User: The target is a YtpR family tRNA-binding protein from an unclassified Spiroplasma, possibly just one domain of it. The binder is a 118-residue nanobody.

Target sequence: MGCSLLFGVQSFPFNINQQPQFIVGKILERKKHPNSDKLNICQVDIGLSTEQIICGADNCDIGQLVVVARVGAIMPSCLKIVPSELRGIISNGMLCSERELGLPITIIGKKIMLLSKQQYHLGNSFWKEYYNGQN

Starting nanobody: QVQLVQSGGGLVQAGGSLRLSCAASVRLSSRYFMGWYRQAPGKQRELVADINAGGIATYADSGKGRFTISRDNAKNTVYLQMNRLKPEDTAVYYCHAEANLQYGEEAWGQGTQVTVSS

Structure prediction before any mutation:
Amino acid sequence: MGCSLLFGVQSFPFNINQQPQFIVGKILERKKHPNSDKLNICQVDIGLSTEQIICGADNCDIGQLVVVARVGAIMPSCLKIVPSELRGIISNGMLCSERELGLPITIIGKKIMLLSKQQYHLGNSFWKEYYNGQN
Amino acid sequence: QVQLVQSGGGLVQAGGSLRLSCAASVRLSSRYFMGWYRQAPGKQRELVADINAGGIATYADSGKGRFTISRDNAKNTVYLQMNRLKPEDTAVYYCHAEANLQYGEEAWGQGTQVTVSS
């Protein structure tokens, strides 16, 4: 069974109002992961707290507004976000790409979705602001 | 490490059909996205179709309505069915697998030539 109703697919019951687990965050710090050439350790402000999140994207730069899937989020792929140890470092969430969110893919490569500061506000629900911008 | 082995390319007349296959060395789980990209001579590699672990497919405009991506979990294989082929579909087609970005894993197939004659 897919986790797909939120994103226009019919295989998983889903209510958009019950998706507070996808939050607009801001990258405060980024360091290379000591045990991987492809990963970064990010400190991400999600409004009421800061979370350490491992990210393999090329564009996870300090100051960017990003989509944070918090622990407990269920991705369109049915991946449940849990605290994870990734090559020896704890990750408490996921920074999401368009592909991972089930959105139209506008860029190729290992890129997370970057959010306009004019439309998106730190700590707010990503999906709520995304759909408001569609209206 | 994911290893991808492609098959199914070749020469076909315009209006014809081809089915590309890509067998993966790992389970097609919620951790991995699978996709097809293509690259014509002198052009950048572009997305053709993508399918996530939940079975949601996304298509580039160039093949929308003509191409269908699918997967067979028993065979650990993904397919691209290409119908009503046009000469502009001529390219090398690459299978791609990518774990969610937090895992930092990806793989490309070896490529297969698709040539569509007018």

What is the site like?

Expert: It combines the target's helical residues R99 and E100, strand residues such as L79, L86 and M94, and loops carrying G56, S77, I105 and K110. Numbering is sequential along each chain, with no antibody scheme. All structures and outcomes here are computed, and none has experimental support. Each variant is compared with the reference, meaning the best design so far.

User: In the nanobody's CDR1, F33 rests against target R99 and E100. Is predicted binding tighter or looser after F33V?

Expert: Looser, and the variant has no reliable pose. Valine is probably too short to cover those long side chains as the ring does. The starting design remains the reference.

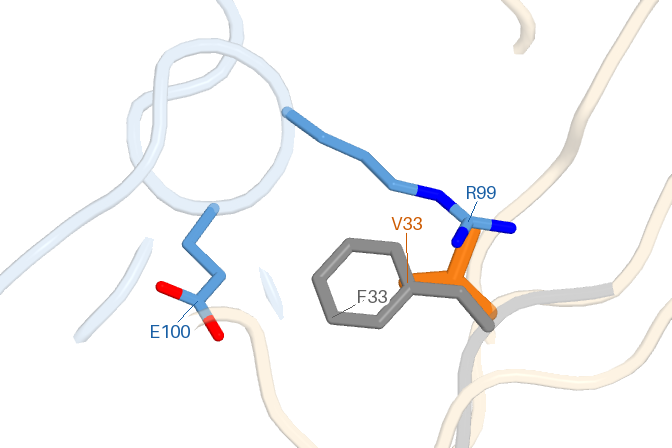
F33V is laid onto the earlier design's pose near R99 and E100, with the old side chain gray, the new one orange and target residues blue. Each close-up shows one of several predicted models, with close polar atoms joined by dashes; the text follows the consensus of the predictions, so the two can differ.

User: S30, also in CDR1, only grazes target S77, C78 and L79. Up, down or flat: predicted binding after S30K?

Expert: Up, by a lot. K30 packs against C78 and L79, probably using the hydrocarbon stretch that serine lacks. Nanobody G54 and Q102 gain hydrogen bonds to the backbones of target S77 and G93, respectively, while nanobody D50 and N100 lose some packing. This variant becomes the reference.

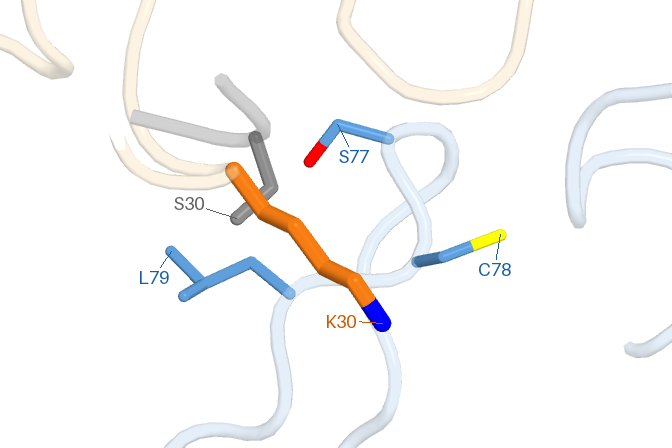
S30K is shown with target S77, C78 and L79.

User: N52 in CDR2 lies against target S77. Is N52D predicted to be favourable for binding?

Expert: No, strongly unfavourable, and no dependable pose emerges. Aspartate has nearly the same shape, so the likely trouble is a negative charge at a packed contact, or the loss of the amide's hydrogen-bond donor. N52 stays.

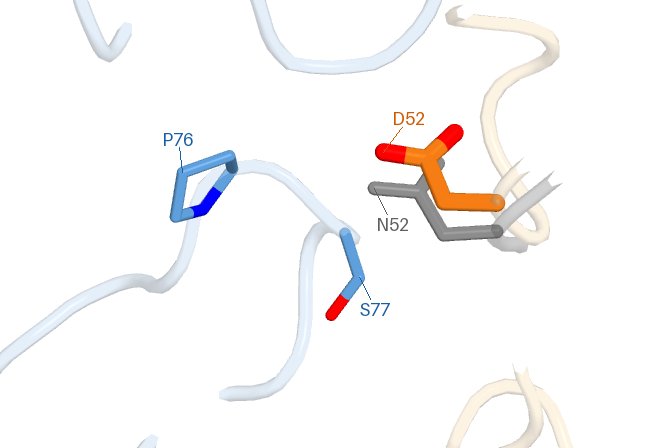
N52D is shown with target P76 and S77.

User: The nanobody's N100, in CDR3, contacts target M94 and E100 and hydrogen-bonds to the latter. Tighter or looser in the model after N100L?

Expert: Neither, really. Leucine touches both residues without the hydrogen bond, while nanobody Q102 gains packing and a backbone hydrogen bond with target I54. The gains may offset the loss. The reference is unchanged.

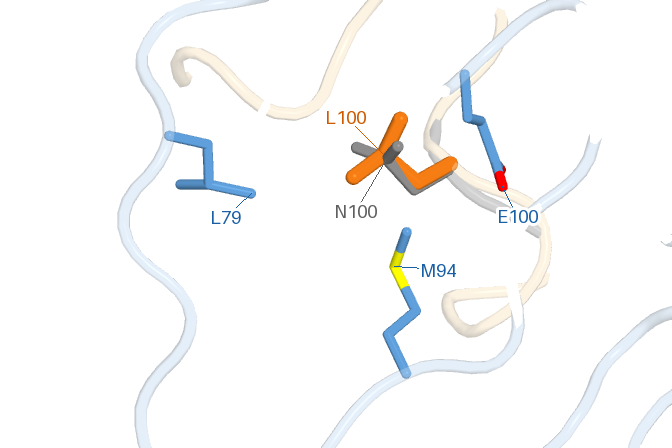
N100L is shown with target L79, M94 and E100.

User: E98 in CDR3 forms salt bridges with target R99 and K110. Does computed binding go up, down or stay flat with E98L?

Expert: Down, sharply. Leucine touches R99 but cannot pair with either charge, and the pose shifts. New contacts form with target I108 and I112, but nanobody K30 and N52 lose theirs along target S77 to L79. The acid appears to hold the nanobody in position, and it stays.

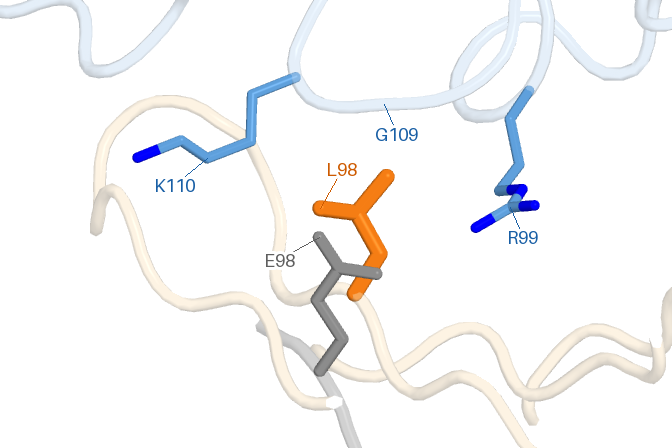
E98L is shown with target R99, G109 and K110.

User: T58 in CDR2 has no consistent contact with the target. Would the predictions call T58N favourable?

Expert: Yes, favourable. N58 only brushes target I105, which hardly explains the gain. This variant is the new reference, carrying S30K+T58N.

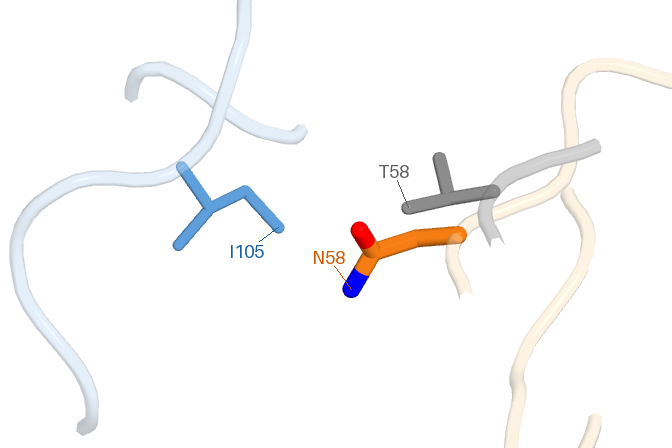
T58N is shown with target I105.

User: Starting from that light touch on target I105, is modelled binding tighter or looser after N58G?

Expert: Much looser, with no convincing pose. Threonine supports a pose without any steady contact here, so losing the touch is unlikely to be the whole cause. Glycine may make this part of the nanobody too flexible. N58 is kept.

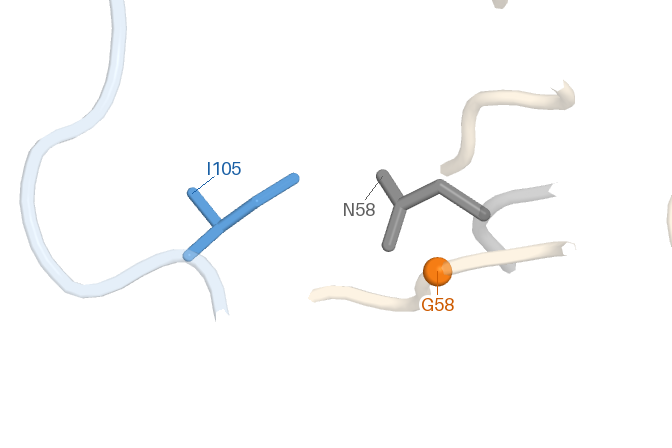
N58G is shown with target I105.

User: Q102 in CDR3 packs against target L86 and M94, and hydrogen-bonds to S91 and the G93 backbone. Up, down or flat for predicted binding with Q102R?

Expert: Far down. Arginine keeps the M94 contact but bonds instead to target S84 and the V82 backbone. Nanobody N100 also loses its hydrogen bond, and Y103 its contact with target M94. Arginine seems too long for the niche that glutamine fills, so Q102 remains.

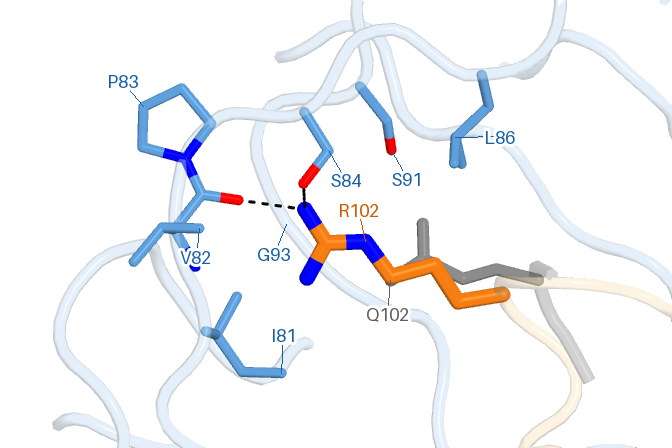
Q102R is shown with target V82, S84, L86, S91 and G93.

User: Back at nanobody F33, which lies on target R99 and E100, is F33N a favourable substitution in the model?

Expert: No, heavily unfavourable, and the complex cannot be placed with confidence. A polar amide might seem suited to charged neighbours, but like valine it lacks the broad face that this spot appears to need. F33 is retained.

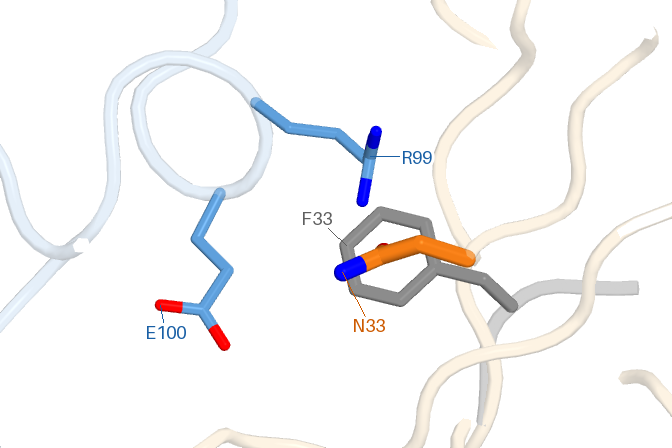
F33N is shown with target R99 and E100.

User: G54 in CDR2 just skims target P76 and S77. Should I expect tighter or looser binding after G54A?

Expert: Tighter, in the prediction. Alanine packs against S77. Its methyl group probably fills a small gap and may also steady the loop. The reference now becomes S30K+G54A+T58N.

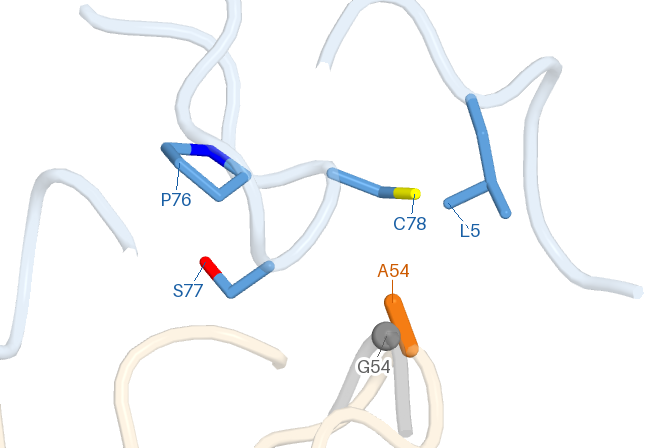
G54A is shown with target P76, S77 and C78.

User: Nanobody N100 still touches target M94 and hydrogen-bonds to target E100. Where does computed binding go with N100V: up, down or flat?

Expert: Flat. Valine packs against target L79, M94 and E100. Nanobody Q102 picks up target I54, while Y103 loses target M94. As with leucine, added packing may make up for the missing hydrogen bond. The reference keeps asparagine.

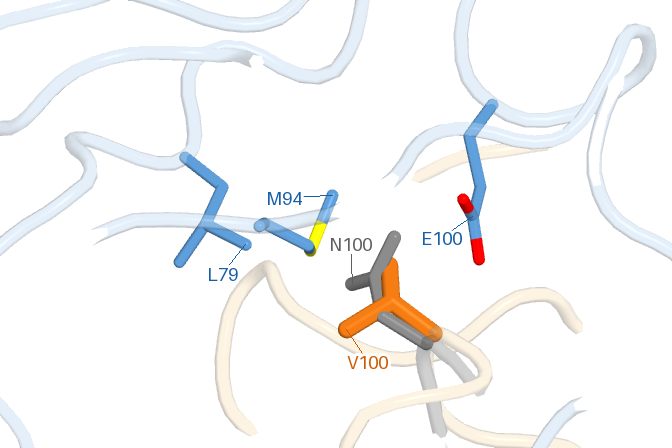
N100V is shown with target L79, M94 and E100.

User: L101 in CDR3 nestles against target G56, A57, K110 and K111, and its backbone hydrogen-bonds to target G56 and E100. Is L101G predicted to favour binding?

Expert: No, it is very unfavourable. Only the backbone bond to G56 survives at this position. Nanobody E98 loses its salt bridge to target K110, and nanobody N100 and Q102 each lose a hydrogen bond. Leucine probably anchors the loop for its neighbours, and it stays.

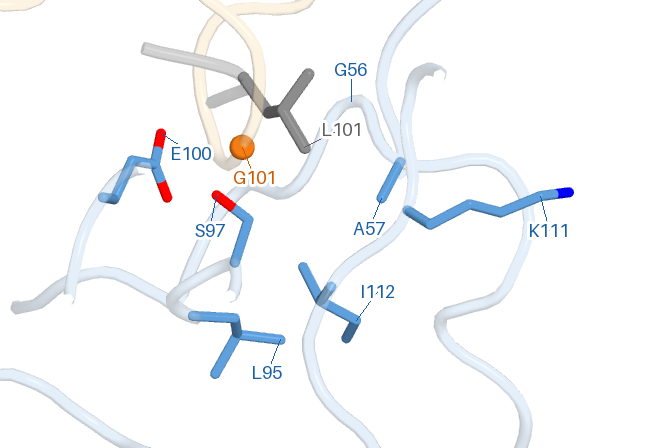
L101G is shown with target G56, A57, E100 and K111.

User: What about N100I, replacing the nanobody asparagine that contacts target M94 and bonds to target E100? Tighter or looser, as modelled?

Expert: Looser. Isoleucine touches both residues without the hydrogen bond, and nanobody Y103 loses target M94. Unlike the leucine and valine variants, this one gains no contact between nanobody Q102 and target I54, so perhaps nothing offsets the losses. The reference stands.

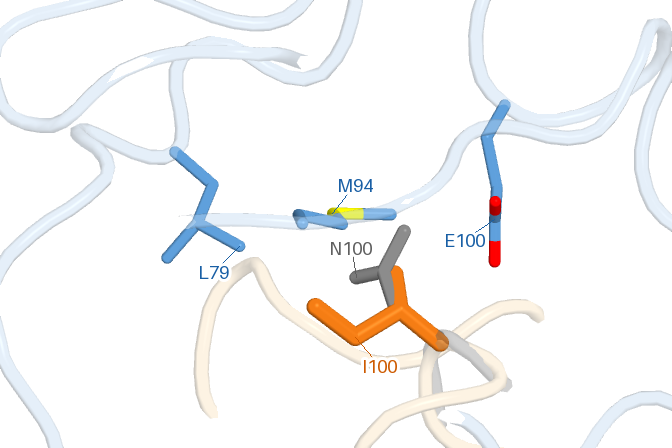
N100I is shown with target L79, M94 and E100.

User: Nanobody L101 has its side chain among target G56, A57, K110 and K111. Is predicted binding up, down or flat after L101N?

Expert: Down, steeply. Asparagine keeps both backbone hydrogen bonds and adds a side-chain bond to target E100, but the packing disappears. Nanobody N100 loses its hydrogen bond, and Y103 its contact with target M94. Together with glycine, this suggests that the pocket needs nonpolar bulk. L101 remains.

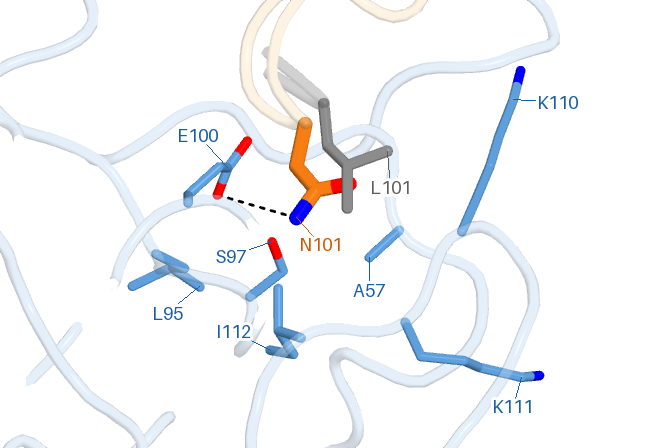
L101N is shown with target A57, E100, K110 and K111.

User: Is F33L favourable in the predictions, with leucine replacing the nanobody ring that covers target R99 and E100?

Expert: No, markedly unfavourable. Leucine reaches only R99, and CDR3 loses its salt bridge to target K110, its bond to target G93 and one contact with target M94. Hydrophobicity alone seems insufficient, since all three replacements lack the flat ring and all fare worse. F33 stays.

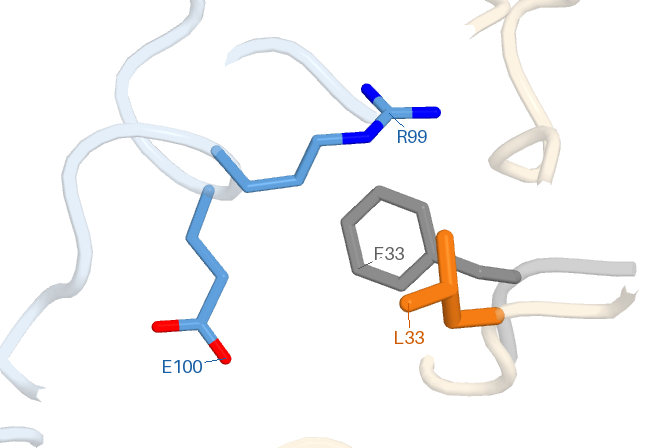
F33L is shown with target R99 and E100.

User: Y103 in CDR3 leans on target L86 and M94. Is modelled binding tighter or looser after Y103D?

Expert: Looser. Aspartate makes only glancing contact with target L39, L86 and R87. Nanobody E105 gains a salt bridge to R87 and other contacts rearrange, but E98 loses target K110, and nanobody N100 loses target M94 and its hydrogen bond. A short, charged side chain is probably a poor cover for this greasy patch. Y103 is kept.

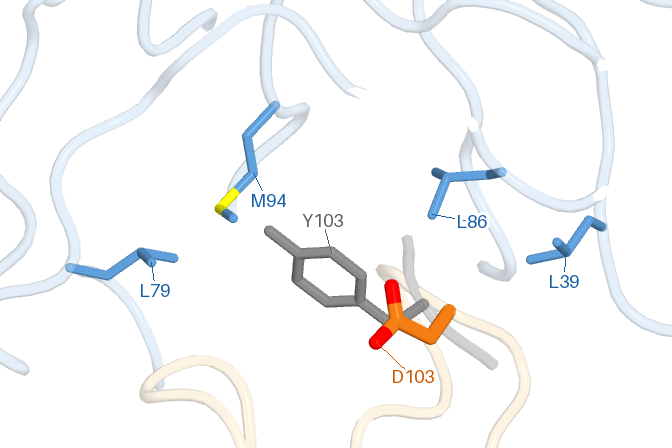
Y103D is shown with target L39, L79, L86 and M94.

User: Which design is best overall?

Expert: S30K+G54A+T58N. It is predicted to bind far better than the starting nanobody, and its interface is modelled with confidence.

Final sequence: QVQLVQSGGGLVQAGGSLRLSCAASVRLSKRYFMGWYRQAPGKQRELVADINAAGIANYADSGKGRFTISRDNAKNTVYLQMNRLKPEDTAVYYCHAEANLQYGEEAWGQGTQVTVSS

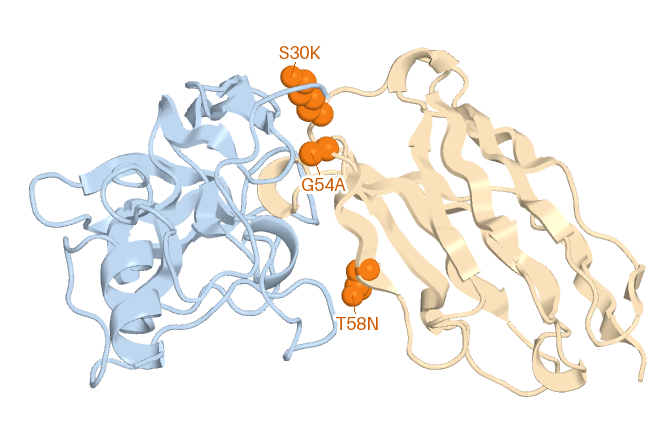
The whole final complex is shown with the target pale blue, the nanobody pale orange and the side chains that differ from the start as orange spheres.

User: What does this target want from a binder?

Expert: The predictions favour an aromatic ring at nanobody position 33, over target R99 and E100, and an acid at 98, pairing with target R99 and K110. Nanobody D50 and E106 also form salt bridges to those basic residues, though neither is varied here.

In CDR3, they favour leucine at 101 to fill the pocket by target A57 and K110, glutamine at 102 to bond with target S91 and G93, and tyrosine at 103 to cover target L86 and M94. Position 100 is more tolerant: asparagine, leucine and valine do about equally well, though isoleucine falls behind.

The predicted gains lie around that core: a long lysine at nanobody position 30 against target C78 and L79, a small alanine at 54 against target S77, and asparagine at 58, for unclear reasons.

The predictions argue against aspartate at nanobody positions 52 or 103, glycine at 58 or 101, arginine at 102, and smaller side chains at 33. They also disfavour trading the charge at 98 for hydrophobic contact, or the packing at 101 for an extra hydrogen bond.